Mutating a minibinder against a RelE/ParE family toxin

A tyrosine on one of the target's helices marked the site studied here, between an arginine-bearing helix and a strand. The target was a type II toxin-antitoxin system toxin of the RelE/ParE family, possibly one domain of it, and the binder was a 92-residue miniprotein. All structures and binding outcomes were computed predictions, with no affinity measurements behind them.

Target sequence: MARYTITFFRDQGGDEPVYRWLTEELSPVLRRILGFAMNEVLQEEGVDVCGTEYGRQLGDGLFEFRIRGTVGDFIKKPVPVPNPDEKLLLRIFCHAHGDKVILLLAGYDKLANPSKSRQDTEIELARMRLRAWKLGQKRAAKAVSRRRSP

Starting binder sequence: SMFKGLSKEELEKILKAAEKAKEKAEKAIKSGDLENLEEKFEAIRKELEKAEELHIIAMKLIGPDPSMEKLKKAKEYIEKLIKEVKEALKKA

Here is the predicted structure of the unmutated complex.
Amino acid sequence: MARYTITFFRDQGGDEPVYRWLTEELSPVLRRILGFAMNEVLQEEGVDVCGTEYGRQLGDGLFEFRIRGTVGDFIKKPVPVPNPDEKLLLRIFCHAHGDKVILLLAGYDKLANPSKSRQDTEIELARMRLRAWKLGQKRAAKAVSRRRSP
Amino acid sequence: SMFKGLSKEELEKILKAAEKAKEKAEKAIKSGDLENLEEKFEAIRKELEKAEELHIIAMKLIGPDPSMEKLKKAKEYIEKLIKEVKEALKKA
Repeated sequence: MARYTITFFRDQGGDEPVYRWLTEELSPVLRRILGFAMNEVLQEEGVDVCGTEYGRQLGDGLFEFRIRGTVGDFIKKPVPVPNPDEKLLLRIFCHAHGDKVILLLAGYDKLANPSKSRQDTEIELARMRLRAWKLGQKRAAKAVSRRRSP
Repeated sequence: SMFKGLSKEELEKILKAAEKAKEKAEKAIKSGDLENLEEKFEAIRKELEKAEELHIIAMKLIGPDPSMEKLKKAKEYIEKLIKEVKEALKKA
């Protein structure tokens, strides 16, 4: 069975804000947990996570991948973890393109930013980025079509 | 930094996985084999994924449409990663 390939939204300046958040802003423990969850759940199920505790449909091609629990729920290694009771609420806003690609559009740590206003801002940011990405896809498809036409 | 706050044991596991991934990338590049690039990328991905802390890196490096150019860039990124892990080990 083919797994979904993760891709990271790239803005007009060439920056990948979700990749940067994951690698530069999240703590190592949270990065490890989120990477594991994306590898084992998101890449395997795609948009089907929305029928589970790991996801929610947001409409218009956007869905939320969410990880909730404690560090101990996700890290079962024999090596002790510093704070297994530490709570986490991580959200990544995604688009599934066909049955092969999952585009990561925005992500944030809800415990660090618990307000509904912040959540709504992140969702709108994800929608804006999805619109920009779709326009870019449209331009790319048009360019390829012109090269094939005599 | 991506490695700030990791234990010596965690850093050593990451280093081992990254070194093996680099070795696979070097072999793949040296072979010049353009026909089996997908298999070469998969081998690299599997080595990186032996350290859970590297899952995000693997996703970034092992995207769709493999090419020799992407393979060389992946090797360069892994080399930078190894350098950063070794620096972190000096401080652990």

The binder initially laid its third helix across the target's Tyr19, Leu22, Gly35 and Met38, with charged residues on either side. Each variant was built from the best design so far, called the current lead, and compared with it.

1. With Met2Lys/His55Arg, the binder's engagement with the target was predicted to be greatly impaired. Met2 had rested against the target's Arg31 and formed a backbone hydrogen bond with it, while His55 had covered the target's Gly35, Phe36 and Asn39. The variant could not be placed reliably. Added positive charge may have suited this arginine-rich surface poorly, but neither mutation was tested alone.

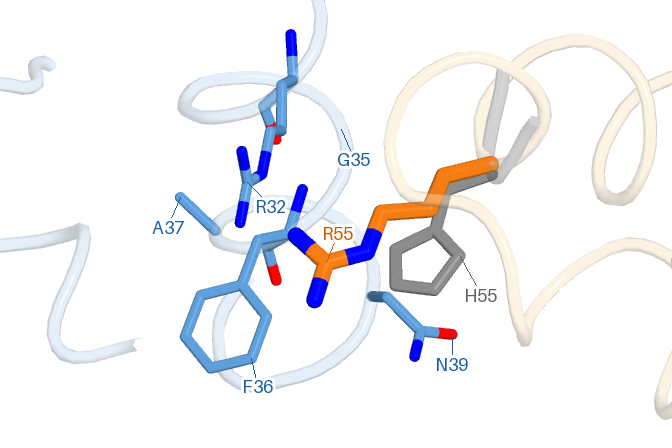
His55Arg, with the variant laid onto the earlier pose, near target Gly35, Phe36 and Asn39 (old side chain gray, new one orange, target residues blue). In every panel, a dashed line is a polar contact in that particular model; the text counts only contacts that most of the models share.

2. The Lys60Val variant was predicted to bind far worse. Lys60 had lain along the target's Phe8 and Tyr19 and formed a salt bridge with its Glu16, despite the nearby positive charge of target Arg10. With valine, no dependable binding geometry emerged. A short, branched side chain presumably could replace neither lysine's reach nor its charge.

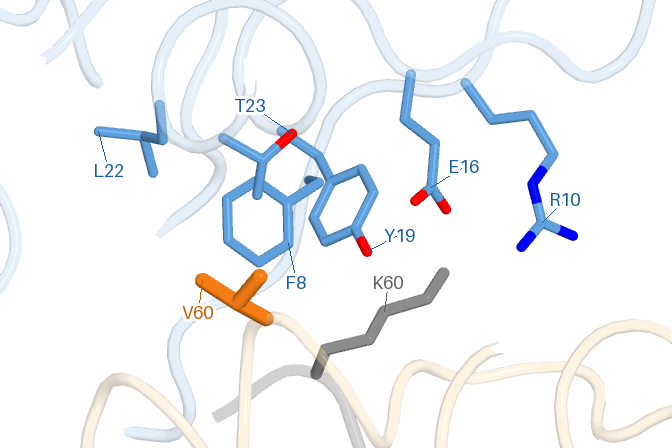
Lys60Val beside target Phe8, Arg10, Glu16 and Tyr19.

3. Upon Tyr77Phe/Ala92Leu, the complex was predicted to form more readily. Tyr77, on the binder's fourth helix, had hydrogen-bonded to the target's Tyr19, whereas phenylalanine only grazed it. Position 92 made no lasting target contact as either residue. The hydrogen bond thus appeared dispensable, although the contacts did not explain the gain. Both mutations were carried forward.

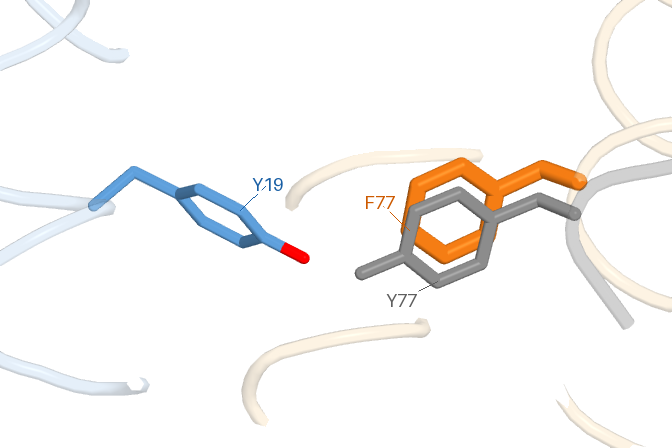
Tyr77Phe beside target Tyr19.

4. Of the current lead and the Met2Lys/Lys60Ala variant, the better predicted binder was the lead, by a wide margin. Lys2 kept the backbone hydrogen bond to the target's Arg31 but leaned on its Thr23 instead. Ala60 still touched the target's Phe8 and Tyr19 but could not pair with Glu16. Binder Ile56 also slipped from target Tyr19 toward Arg31 and Met38. The lost salt bridge was a plausible contributor.

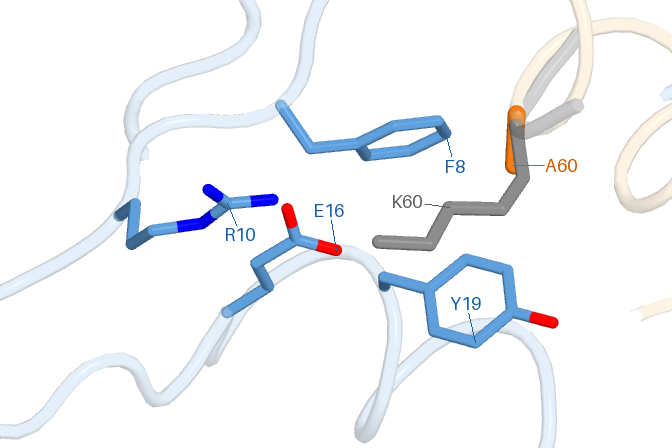
Lys60Ala with target Phe8, Arg10, Glu16 and Tyr19.

5. The Glu53Lys variant engaged the target far less strongly than the current lead in the prediction. In the lead, Glu53 had only brushed the target's Arg32, and lysine made just a glancing contact with its Pro28. So little contact was at stake that electrostatics seemed the likelier cause, since a positive charge had replaced a negative one near the target's Arg31 and Arg32.

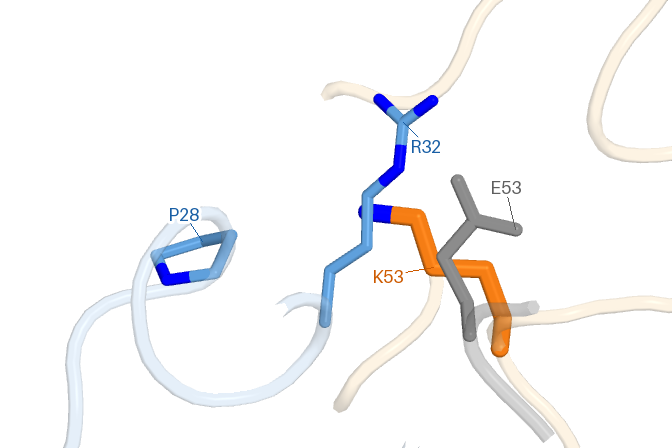
Glu53Lys near target Pro28 and Arg32.

6. With Glu53Asp, predicted engagement was enhanced. Aspartate settled against the target's Arg32 and formed a salt bridge that glutamate had lacked in the lead, while neighbouring binder Glu52 gave up its own bridge to that arginine. The shorter side chain may have held the same charge in a better position. This variant became the current lead.

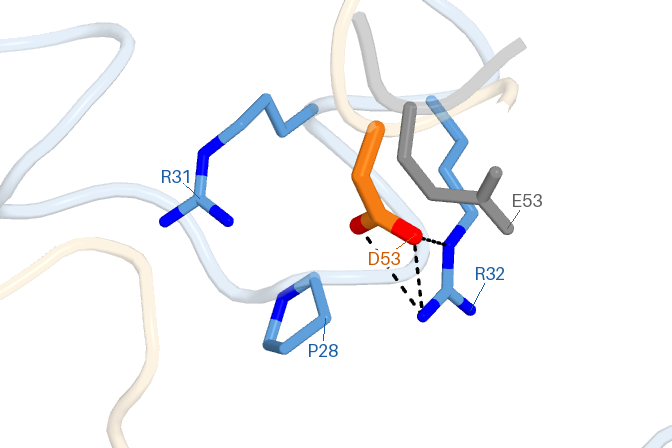
Glu53Asp beside target Pro28, Arg31 and Arg32.

7. The Glu52Met/Ile62Phe variant was predicted to bind about as well as the current lead. Met52 kept glutamate's contact with the target's Arg32 and also reached its Phe36, but binder Asp53 no longer packed against Arg32. Phe62, like isoleucine before it, only skimmed the target's Thr5. The extra hydrophobic surface brought no evident net benefit, and neither mutation was kept.

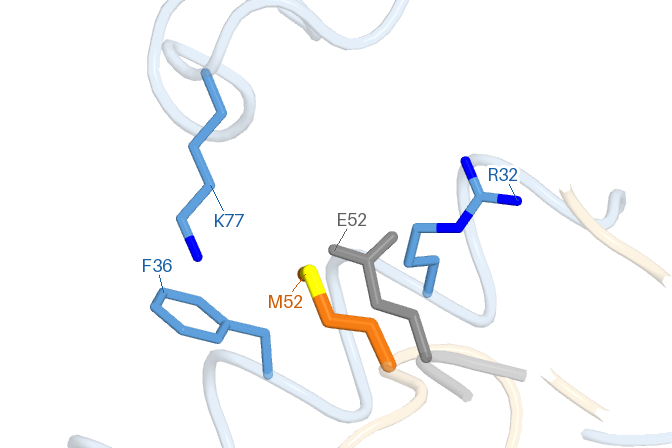
Glu52Met with target Arg32, Phe36 and Lys77.

8. Upon Met59Ser, the modelled complex formed much less readily. Met59 had spanned the target's Ile6, Gly35, Met38 and Asn39, bridging its strand and helix. Serine reached only Ile6. The small, polar side chain probably left this largely nonpolar hollow underfilled.

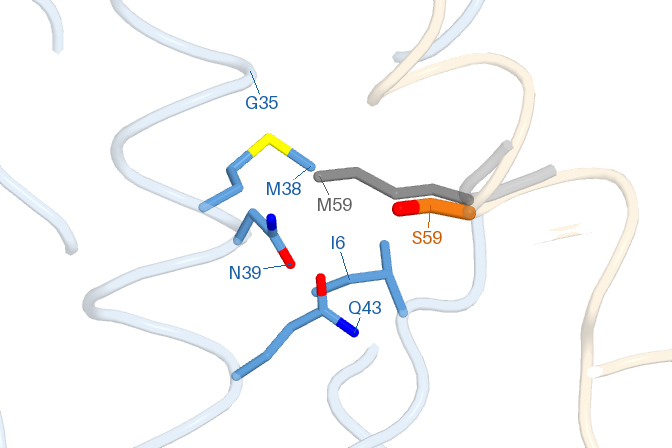
Met59Ser among target Ile6, Gly35, Met38 and Asn39.

9. Between the current lead and the His55Leu/Phe77Asp variant, the prediction strongly favored the lead. His55 had sat on the target's Gly35 and Phe36, and Phe77 at the edge of its Tyr19. The binder adopted a different pose in which neither new residue held a target contact. Replacing an aromatic ring with a charge may have disturbed local packing, but the effects of the two mutations could not be separated.

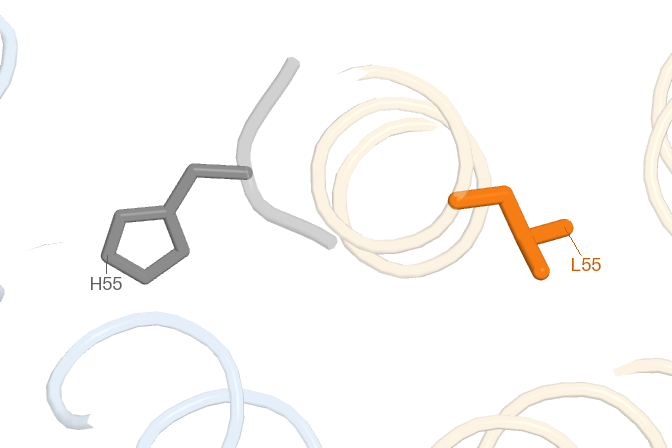
His55Leu, with the old binder laid onto the new pose and no target residue close enough to be drawn.

10. The Glu49Asn/Lys60Ala variant was predicted to engage the target less strongly than the current lead. Position 49 was only marginally in contact with the target's Asn39 before and after. Ala60 again retained the target's Phe8 and Tyr19 but lost the salt bridge to Glu16. Binder Arg45 no longer lay close to the like-charged target Arg3, which may have softened the loss.

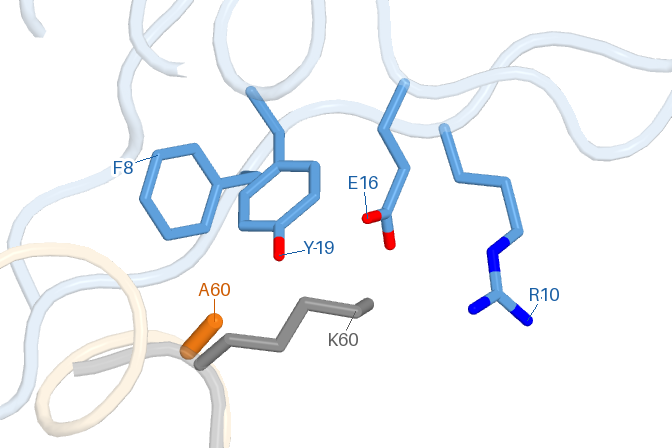
Lys60Ala near target Phe8, Arg10, Glu16 and Tyr19.

11. With Met2Leu/Glu49Tyr, predicted engagement was severely impaired. Leu2 kept the backbone hydrogen bond to the target's Arg31, packed against it and added a main-chain hydrogen bond with its Thr23. Tyr49 lay against the target's Asn39 and hydrogen-bonded to it, where glutamate had hardly reached. Binder His55 lost touch with target Phe36, but the contacts, mostly gains, did not account for so large a drop.

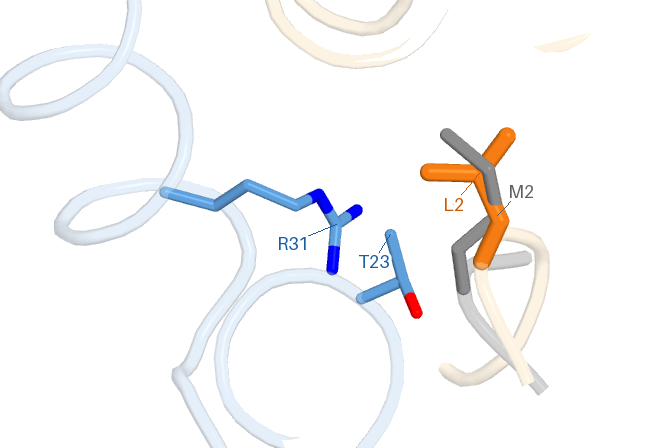
Met2Leu beside target Thr23 and Arg31.

12. Lys60Ala, made on its own, gave far worse predicted binding. Alanine stayed against the target's Phe8 and Tyr19 and removed the charge beside its Arg10, but it forfeited the Glu16 salt bridge, and binder His55 left target Phe36. Isolating the mutation suggested that lysine's charge and length outweighed any repulsion from Arg10, and that their loss had contributed in variants 4 and 10.

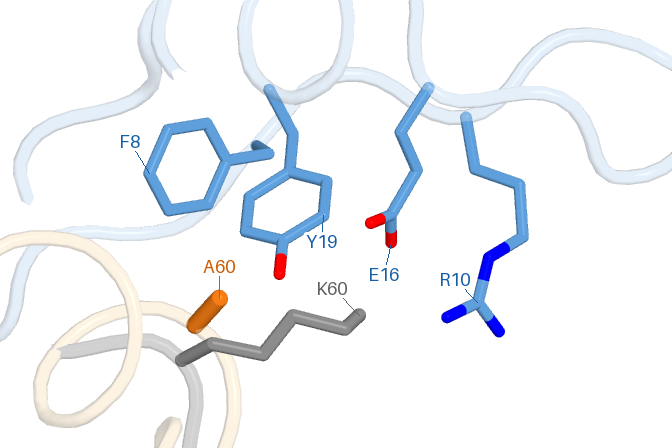
Lys60Ala facing target Phe8, Arg10, Glu16 and Tyr19.

13. Upon Asp53Glu/Lys60Met, the complex was predicted to form far less readily. The binder took up another pose, with Glu53 away from the target and Met60 moved from the target's Phe8 and Tyr19 to its Met38, Asn39 and Gln43. The salt bridges from these positions to target Arg32 and Glu16 were both gone. They may have helped hold the helix in register, a role that methionine's length alone could not fill.

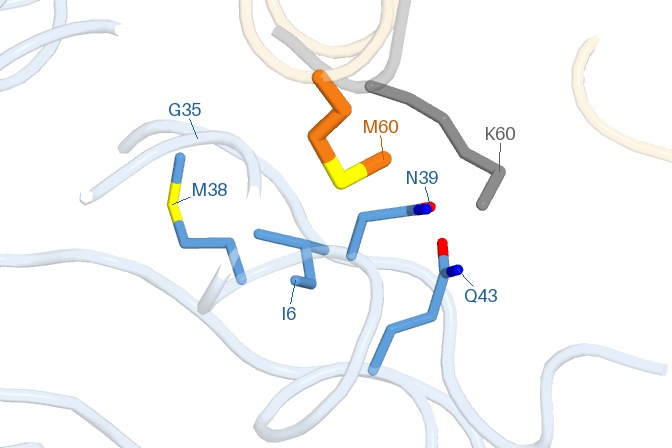
Lys60Met, with the old binder laid onto the new pose, near target Met38, Asn39 and Gln43.

14. Of the current lead and the His55Ile/Met59Phe variant, the better predicted binder was the variant. Ile55 stayed on the target's Gly35 and exchanged its Phe36 for Asn39. Phe59 kept the target's Ile6, Met38 and Asn39 and reached Phe8 in place of Gly35, while binder Ile56 gained contact with target Arg31. The pair probably filled the nonpolar surface more snugly, though neither could be credited alone. Both were carried forward.

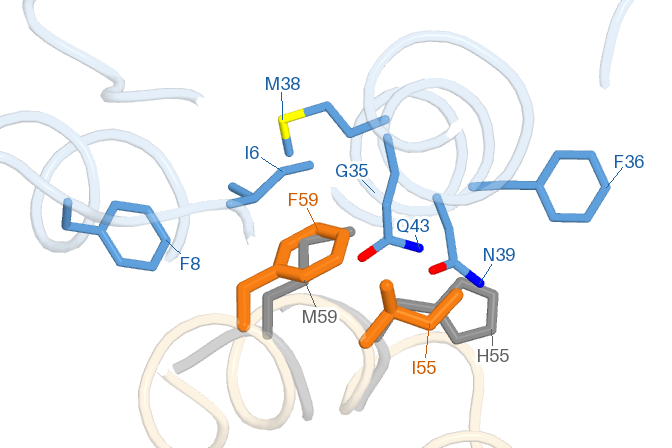
His55Ile/Met59Phe among target Ile6, Phe8, Gly35, Phe36, Met38 and Asn39.

15. The Glu38Lys/Pro64Arg variant engaged the target much less strongly than the current lead in the model. Binder position 38 had no stable target contact in either form. Pro64 had rested on the target's strand at Thr5 and Thr7, whereas arginine only grazed its Val101. The pose shifted, and binder Ile56 lost target Arg31. Proline may have shaped the loop to fit the strand, although the charge reversal could also have mattered.

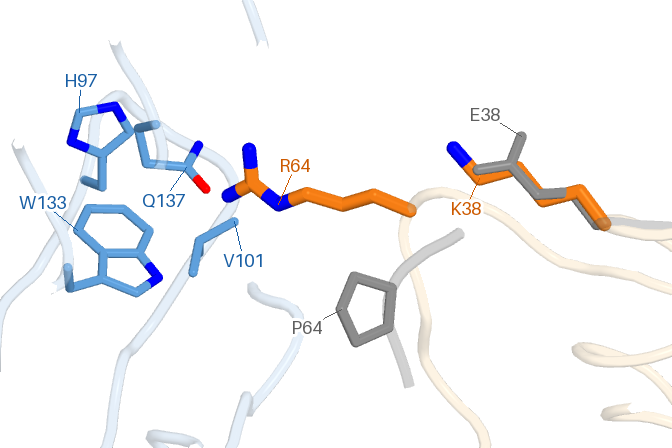
Glu38Lys/Pro64Arg, with the old binder laid onto the new pose, near target His97, Val101, Trp133 and Gln137.

16. With Ile56Gln, engagement was predicted to be greatly impaired. Ile56 had nestled among the target's Tyr19, Leu22 and Arg31. Glutamine kept only the packing against Leu22 and hydrogen-bonded to the Arg31 backbone. That bond apparently did not repay the cost of placing a polar amide in a hydrophobic pocket.

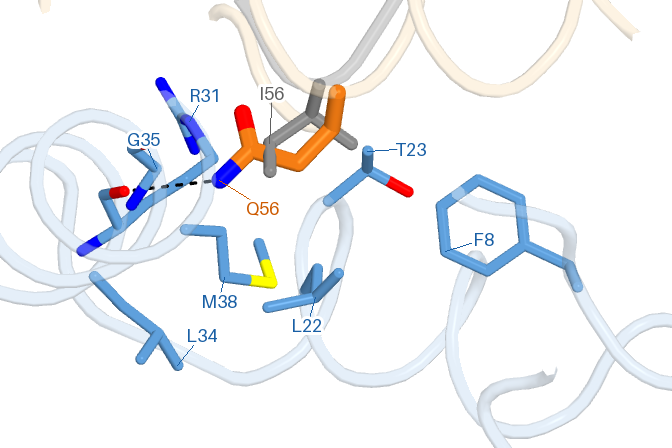
Ile56Gln surrounded by target Phe8, Leu22, Arg31, Gly35 and Met38.

17. The Glu49Tyr/Asp53Arg variant was predicted to bind far worse. Tyr49 again lay against the target's Asn39 and hydrogen-bonded to it. Arg53 lost aspartate's salt bridge to the target's Arg32 and only brushed its Pro28. Binder Glu52 took up a bridge to Arg32, but binder Glu10 lost one, and Ile55 and Ile56 each shed some packing. Charge repulsion would fit the earlier Glu53Lys result, though Tyr49 may have shared responsibility.

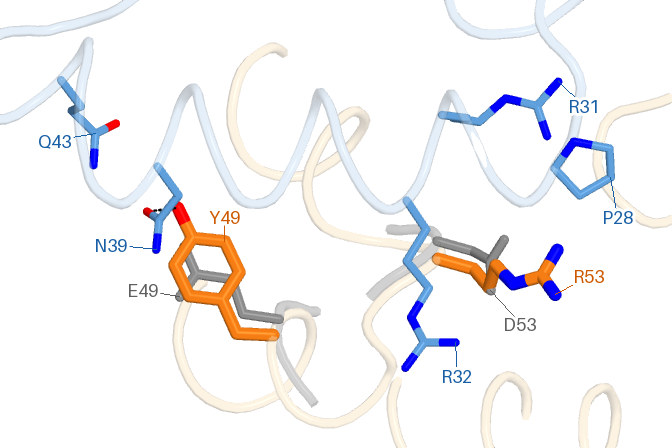
Glu49Tyr/Asp53Arg with target Pro28, Arg31, Arg32 and Asn39.

The best design overall was variant 14, which carried Glu53Asp/His55Ile/Met59Phe/Tyr77Phe/Ala92Leu. It was predicted to bind far better than the starting design, and its interface was modelled with confidence.

Final binder sequence: SMFKGLSKEELEKILKAAEKAKEKAEKAIKSGDLENLEEKFEAIRKELEKAEDLIIIAFKLIGPDPSMEKLKKAKEFIEKLIKEVKEALKKL

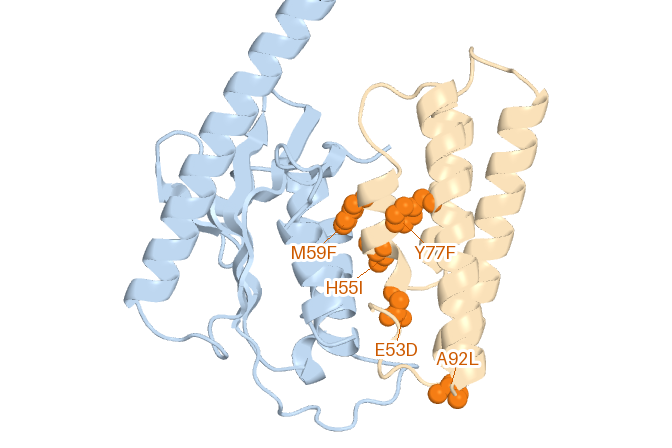
The whole final complex, with the target pale blue, the binder pale orange and the side chains that differ from the start shown as orange spheres.

The predictions favored a binder helix with a hydrophobic centre and a salt bridge on each side. Binder position 56 needed a nonpolar side chain such as isoleucine against the target's Tyr19 and Leu22. Position 59 needed a large hydrophobic one against the target's Ile6, Phe8 and Met38, and phenylalanine did best there when paired with Ile55 over the target's Gly35. On the flanks, aspartate was preferred at position 53 for the target's Arg32, and lysine at position 60 to lie along the target's aromatic rings and reach its Glu16. Binder Met2 and Pro64 appeared worth keeping, although they were only changed alongside other residues.

The predictions disfavored positive charge at binder position 53, glutamine at 56, serine at 59 and every tested replacement of Lys60. Variants that added hydrogen bonds at the expense of hydrophobic packing or charge pairing gave no predicted benefit.